# Fitting a minibinder to a bacterial DUF6036 protein

The surface this binder covers, on a bacterial DUF6036 domain-containing protein, is built from helices and a stretch of loop. One part is charged, with aspartates and an arginine close together. Beside it lies a nonpolar patch of glycine and isoleucine.

Target sequence: MDKNQLLRNLTELGTVYEQLNGPVIDVGICGGAALIFKDLVYRTTKDIDTLFPVPWPEKFKEAVKIVARNFGLPESWINSGPDMITTMGLPEGFKDRAEVSQFGTRFTAYFASRYDQIFFKVYAAADRGGYHVDDLLSLKPTNEEILAAARWCQTHDTSEGFLIILKSMLETLGYGESAKQL

The starting design, a helical minibinder of 73 residues: GPSEAEVQRRAERLGAEAAEVWARRYRARHNPSPAELRRRQAKVQRQHVLLYPHFHARGLDDDEIRAKLIELA

Co-folded model of the target and the binder:
Amino acid sequence: MDKNQLLRNLTELGTVYEQLNGPVIDVGICGGAALIFKDLVYRTTKDIDTLFPVPWPEKFKEAVKIVARNFGLPESWINSGPDMITTMGLPEGFKDRAEVSQFGTRFTAYFASRYDQIFFKVYAAADRGGYHVDDLLSLKPTNEEILAAARWCQTHDTSEGFLIILKSMLETLGYGESAKQL
Amino acid sequence: GPSEAEVQRRAERLGAEAAEVWARRYRARHNPSPAELRRRQAKVQRQHVLLYPHFHARGLDDDEIRAKLIELA
């Protein structure tokens, strides 16, 4: 999905959800879809990852399937996000920093800011490595943003192993000054 | 010294071994559902795979690294 397809699909989701008379819902969106929507990257994504609500209301699940059928999308075109993030809680002020879009009268999307995406990408890079490191660097984080993200990560994983990985990763990526403060 | 590919293979092997030790201890203490155990074990395994090159670069041999990974489990 590119930005136009994201908007088309979310607009249809809002229309279908309203037709089903779904309860008013705020939906947090992160990952590639949020970056594409905010014009921070110019690529496609397979799906949309949601941060909240957890669980999705039944009418939201139903609307997602109807949109998939109507547009020939995989049923996984939008997913509830990783359980770890949903149990960790969001960085304070997430909704205030988010870009907000209304899709009908019952569905409000909160697209994660670049700042909050840095937090999620530091966690993902430390937890999984691989291409998540490249995604983090593409956001061009400052040392201060990295330090804030790293401290947030530590509130959710206090293990010695995680700290070693986090510091080693930051040193390798040129954020040694931030690594020293952990 | 070993190639990057060989370091990765050792990391995967020792990471899996340490995660299996962790999973046995966790199951004994917490009696989780099989799905929860698989999810938690996979996370621990990913962390230990990432820790291997860190310890290898500091000069630890595989026996020392195995012991360290199990200690951190």

The binder meets the target mainly through helix 2, with a further contact from helix 3. All structures and mutation effects here are computed, not measured. Each round mutates the best design so far, called the parent, and is judged against it.

## Helix 2 and the surface beneath it

Round 1. Is there a binding penalty for aspartate in place of the binder's Lys43?

Prediction: Yes, there is. In the parent, this helix 2 lysine forms salt bridges with the target's Asp127 and Asp157. The variant cannot be placed confidently on the target, plausibly because a negative charge now faces those acids.

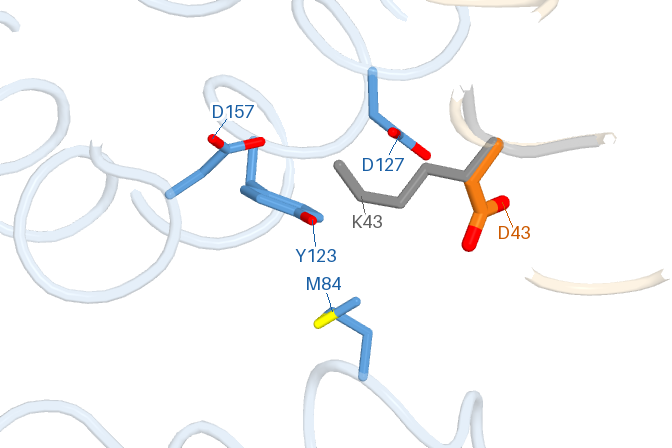
Aspartate (orange) in place of Lys43 (gray), overlaid on the parent's pose, with target Tyr123, Asp127 and Asp157 in blue. In every panel, a dashed line is a polar contact in that particular model; only those that persist from model to model count as bonds in the text.

Round 2. Does methionine in place of the binder's Leu51 tighten or loosen the modelled complex?

Prediction: It loosens the complex. Leu51, further along helix 2, rests against the target's nonpolar Gly161, Ile164 and Ile165. Methionine is also nonpolar but yields no reliable binding arrangement, so its longer, more flexible chain may fit less well.

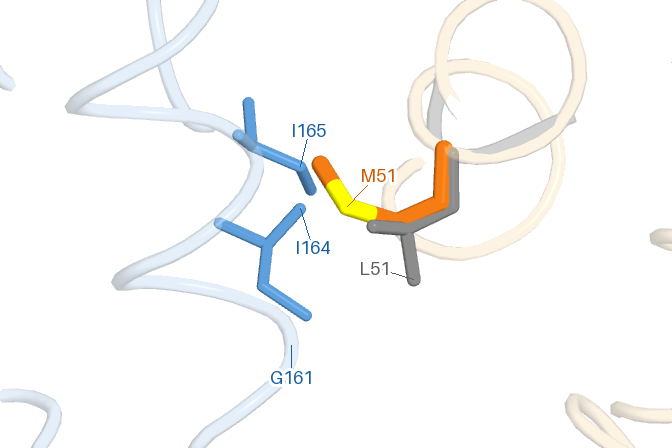
Methionine in place of Leu51, overlaid on the parent's pose, with target Gly161, Ile164 and Ile165.

Round 3. With tyrosine in place of Lys43, is the binder expected to keep, gain or lose binding?

Prediction: It is likely to lose binding. The variant's position is uncertain, but a bulky, neutral ring cannot reproduce lysine's salt bridges to the target's aspartates, which may explain the loss.

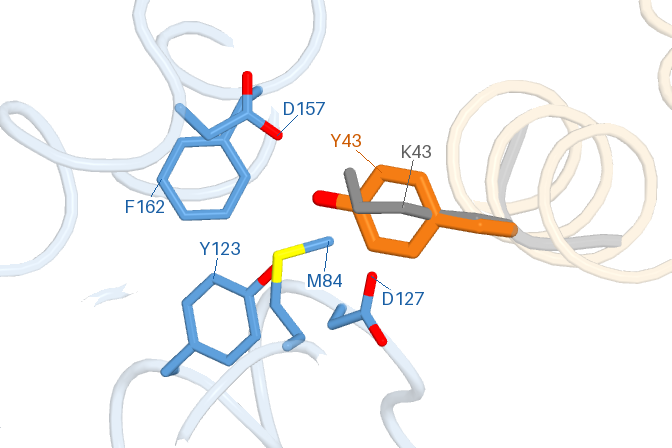
Tyrosine in place of Lys43, overlaid on the parent's pose, with target Tyr123, Asp127 and Asp157.

Round 4. What happens to binding with proline in place of the binder's Lys43, lysine in place of Arg46 and phenylalanine in place of Leu51?

Prediction: Binding is impaired. The parent's Arg46 forms a salt bridge with target Asp127 and lies against target Arg128, despite their like charges. No dependable complex emerges for the variant. Proline could disturb helix 2 and phenylalanine could crowd the nonpolar patch, but the three effects cannot be separated.

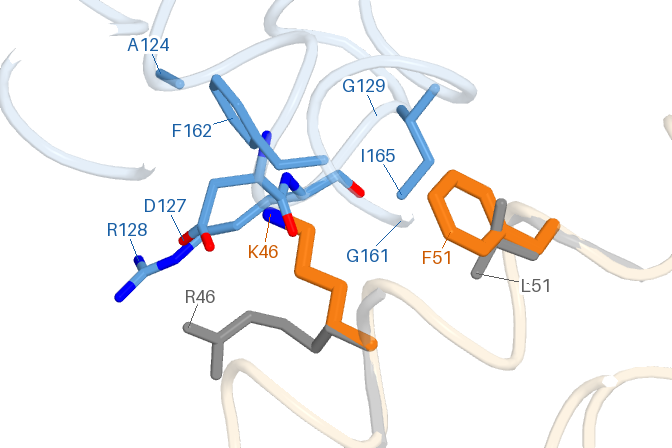
Phenylalanine in place of Leu51 and lysine in place of Arg46, overlaid on the parent's pose, with target Asp127, Arg128, Gly161 and Ile165.

Round 5. Does valine in place of the binder's Leu51 carry a binding penalty?

Prediction: Yes, it does. The model is unsure how this variant sits. Valine is shorter than leucine and less comfortable in a helix, so it may cover the target's Gly161, Ile164 and Ile165 poorly.

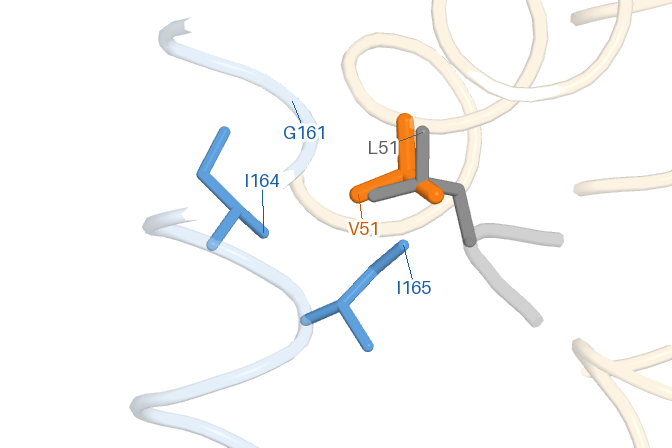
Valine in place of Leu51, with target Gly161, Ile164 and Ile165.

## Where the charged and nonpolar patches meet

Round 6. In the model, does lysine in place of the binder's Leu50 tighten or loosen the complex?

Prediction: It tightens the complex. Leu50, on helix 2, lies against the target's Arg128 and Ile165. Lysine keeps the Ile165 contact and makes a hydrogen bond to the backbone of target Asp127. Its hydrocarbon stem and polar tip appear to suit this boundary between patches. This variant becomes the parent.

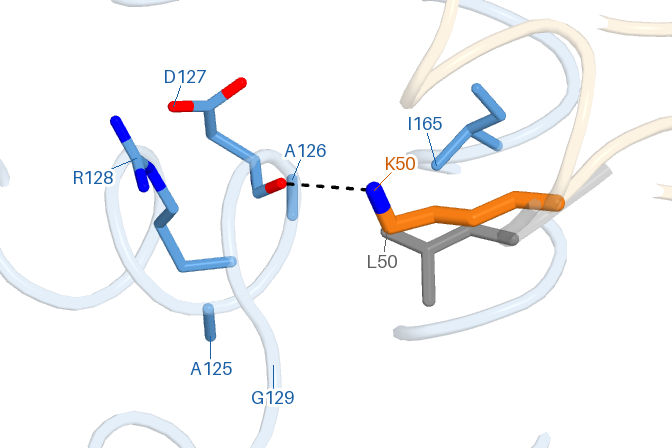
Lysine in place of Leu50, with target Ala126, Asp127, Arg128 and Ile165.

Round 7. Should the binder keep, gain or lose binding with valine in place of Arg46, tyrosine in place of Phe55 and tyrosine in place of Leu72?

Prediction: It is likely to lose a great deal. In the parent, Phe55 on helix 2 only grazes target Ile164, while Leu72 on helix 3 leans on target Glu160. The variant has no trustworthy placement. Valine cannot make Arg46's salt bridge, though either tyrosine may also contribute.

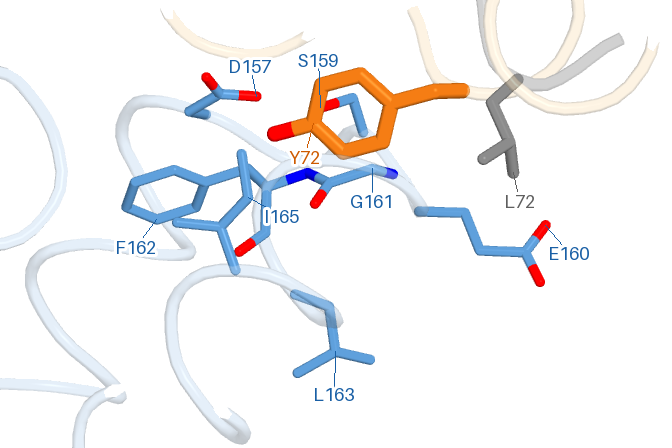
Tyrosine in place of Leu72, overlaid on the parent's pose, with target Ser159, Glu160 and Gly161.

Round 8. What does isoleucine in place of the binder's Leu51 do to binding?

Prediction: It impairs binding severely. Leucine's fit against the nonpolar patch gives way to an uncertain arrangement. Isoleucine has the same atoms but branches closer to the backbone, suggesting that this position depends on shape as well as greasiness.

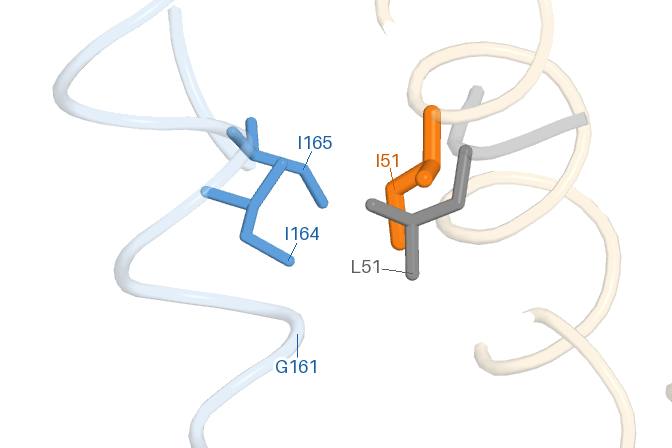
Isoleucine in place of Leu51, with target Gly161, Ile164 and Ile165.

## The contact face and its surroundings

Round 9. Is there any binding penalty for phenylalanine in place of the binder's Trp22, glutamate in place of Ala35 and leucine in place of Pro53?

Prediction: None, and there is a large bonus. Position 22 is on helix 1 and the others are on helix 2. None touches the target consistently before or after, so contacts do not explain the gain. Removing a proline might steady the helix that carries most of the interface, but no mutation is tested alone. All three join Lys50 in the new parent.

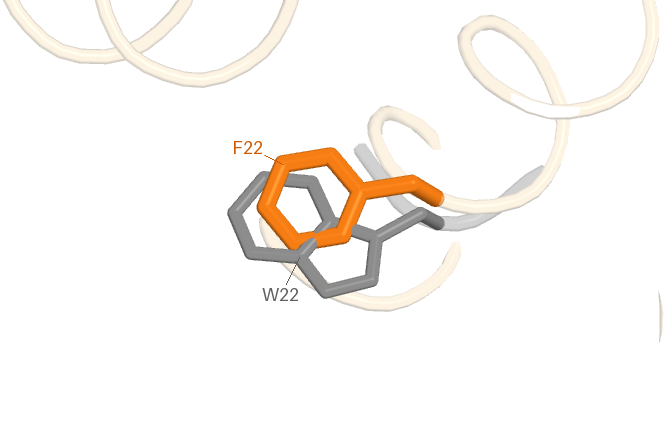
Phenylalanine in place of Trp22, with no target residue near enough to draw.

Round 10. Does glutamate in place of the binder's Lys50 make the modelled complex tighter or looser?

Prediction: It makes it looser. Glutamate still rests on target Ile165, but the hydrogen bond to the Asp127 backbone disappears. A likely reason is that lysine can donate a hydrogen bond to a backbone carbonyl, whereas charged glutamate cannot.

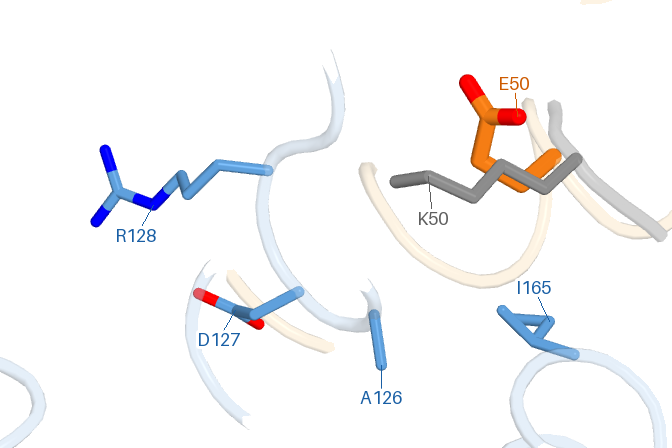
Glutamate in place of Lys50, with target Ala126, Asp127, Arg128 and Ile165.

Round 11. Is binding expected to hold, rise or fall with glycine in place of the binder's Asn31, tryptophan in place of Gln47 and arginine in place of His56?

Prediction: It is likely to fall sharply. Gln47, on helix 2, hydrogen-bonds to target Asp157 and touches Ile165. Tryptophan instead bonds to target Asp127 and lies against Asp157, Phe162 and Ile165, while the binder's Lys50 gains a hydrogen bond to the backbone of target Ala126. Binder positions 31, in a loop, and 56, on helix 2, make no lasting contact either way. New contacts evidently do not guarantee improvement, and the responsible mutation remains unknown.

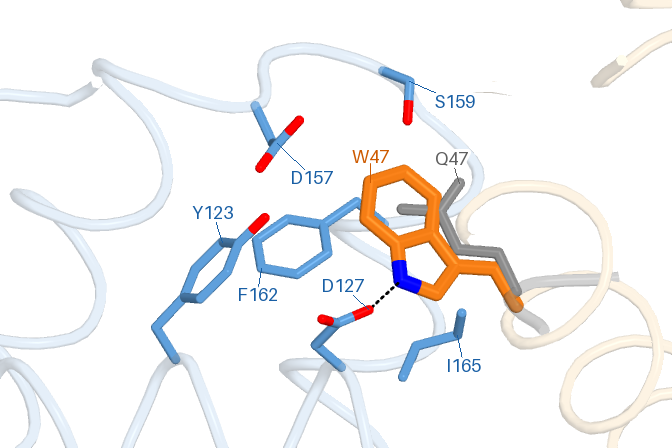
Tryptophan in place of Gln47, with target Asp127, Asp157, Phe162 and Ile165.

Round 12. Does lysine in place of the binder's Leu51 cost any binding?

Prediction: Yes, the penalty is heavy. The model finds no convincing way to seat the variant. In leucine's position, lysine would press a charge against the target's Gly161, Ile164 and Ile165, probably shedding water without finding a polar partner.

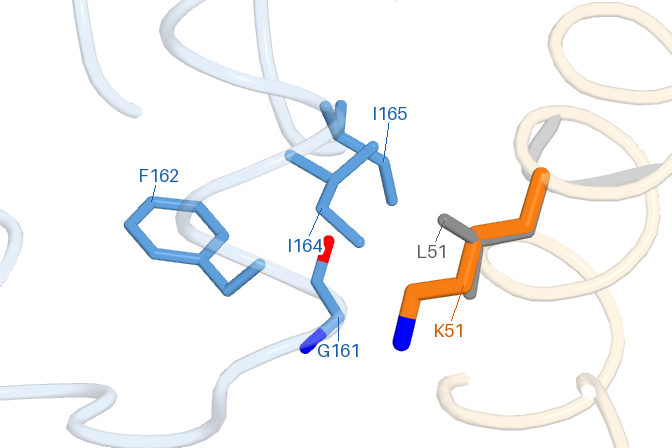
Lysine in place of Leu51, overlaid on the parent's pose, with target Gly161, Ile164 and Ile165.

## The charged patch and beyond

Round 13. Does lysine in place of the binder's Arg46 tighten or loosen the computed complex?

Prediction: It loosens the complex greatly. Lysine retains neither the salt bridge to target Asp127 nor the contact with Arg128, although the binder's Lys50 picks up a hydrogen bond to the backbone of target Ala126. Positive charge alone seems insufficient at position 46, where arginine's reach and flat tip may both matter.

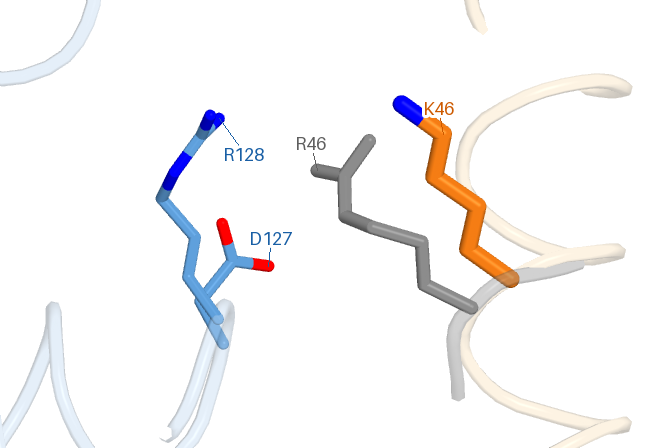
Lysine in place of Arg46, with target Asp127 and Arg128.

Round 14. With aspartate in place of Arg46, is the binder likely to keep, gain or lose binding?

Prediction: A large loss is likely. The salt bridge vanishes, and aspartate merely brushes target Arg128. It is probably too short to pair well with that arginine and may be repelled by neighbouring Asp127.

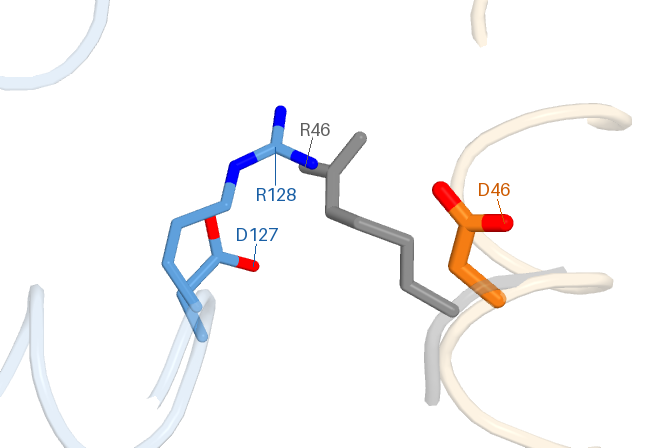
Aspartate in place of Arg46, with target Asp127 and Arg128.

Round 15. How does binding respond to glycine in place of the binder's Lys43, tyrosine in place of Arg46 and phenylalanine in place of Leu72?

Prediction: It is strongly impaired. In this parent, Lys43 hydrogen-bonds to target Tyr123 and forms a salt bridge with Asp157. The variant's contacts cannot be read with confidence. Removing the positive charges at 43 and 46 is a plausible cause, but a ring beside target Glu160 could also matter.

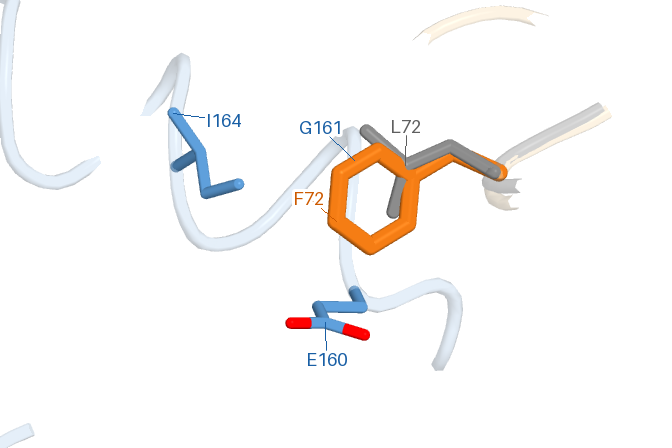
Phenylalanine in place of Leu72, overlaid on the parent's pose, with target Glu160, Gly161 and Ile164.

Round 16. Is there a binding penalty for glutamine in place of the binder's Lys43, valine in place of Lys50 and isoleucine in place of Arg58?

Prediction: Yes, a large one. Glutamine only skims target Tyr123 and Asp127, with no bridge to Asp157. Valine keeps the contact with target Ile165 but loses the backbone hydrogen bond. Isoleucine, later in helix 2, gives up Arg58's faint touch on target Ser168 and Glu171. The lost polar bonds may together explain the drop.

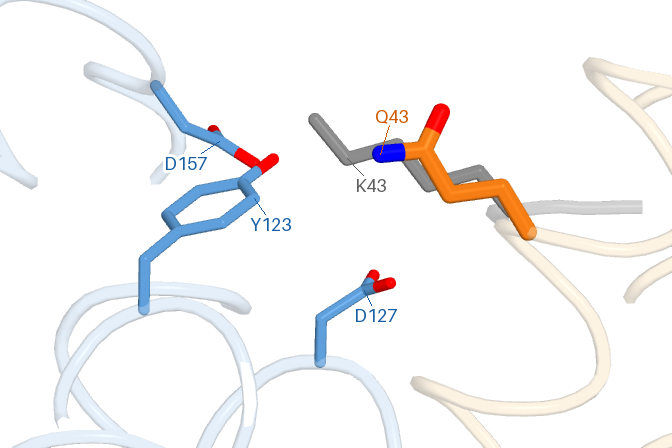
Glutamine in place of Lys43, with target Tyr123, Asp127 and Asp157.

Round 17. Does glutamate in place of the binder's Ala5 tighten or loosen the modelled complex?

Prediction: Neither, as it fares about the same. Position 5, on helix 1, makes no persistent contact with the target as either residue. The parent is retained.

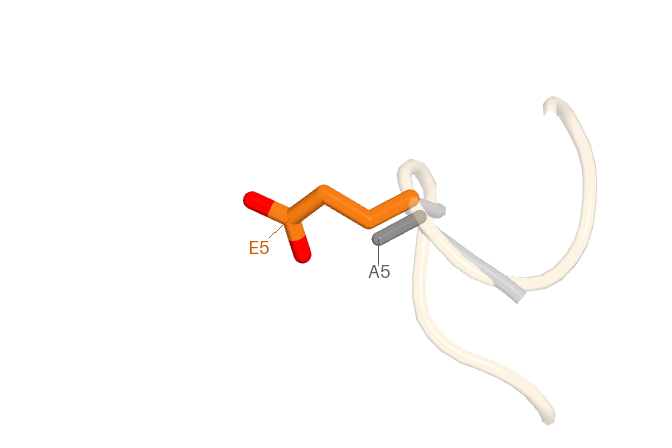
Glutamate in place of Ala5, with no target residue near enough to draw.

## The whole interface

The best design carries lysine in place of Leu50, phenylalanine in place of Trp22, glutamate in place of Ala35 and leucine in place of Pro53. It is predicted to bind far better than the start, and its interface is modelled with confidence.

Final sequence: GPSEAEVQRRAERLGAEAAEVFARRYRARHNPSPEELRRRQAKVQRQHVKLYLHFHARGLDDDEIRAKLIELA

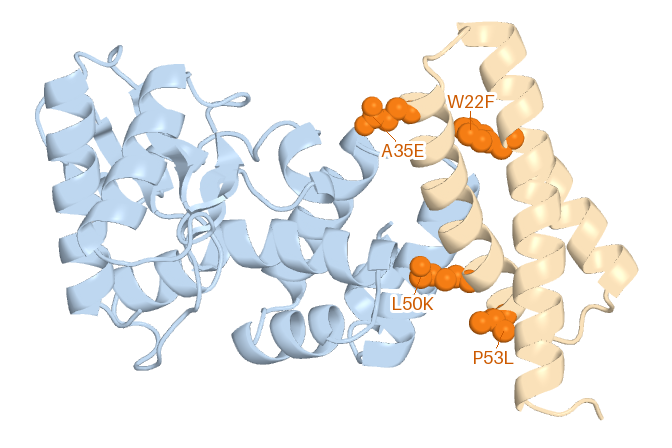
The final complex, with the target pale blue, the binder pale orange and side chains that differ from the start as orange spheres.

Opposite the target's charged patch, the predictions favor lysine at binder position 43, reaching Tyr123 and Asp157, and specifically arginine at 46, meeting Asp127 and Arg128. At 50 they favor lysine, which spans the target's Ile165 and the Asp127 backbone. Over the nonpolar patch, leucine at 51 outperforms every replacement tried. The binder's Gln47, His54 and Leu72 complete the interface at target Asp157, Ile164 and Glu160 respectively, though none is tested alone.

The predictions argue against acids at 43, 46 or 50, tyrosine at 43, a positive charge at 51, and even conservative swaps of Arg46 or Leu51. Away from the contacts, they favor Phe22, Glu35 and Leu53 as a set, possibly because this surface is best met by a regular, well-supported helix.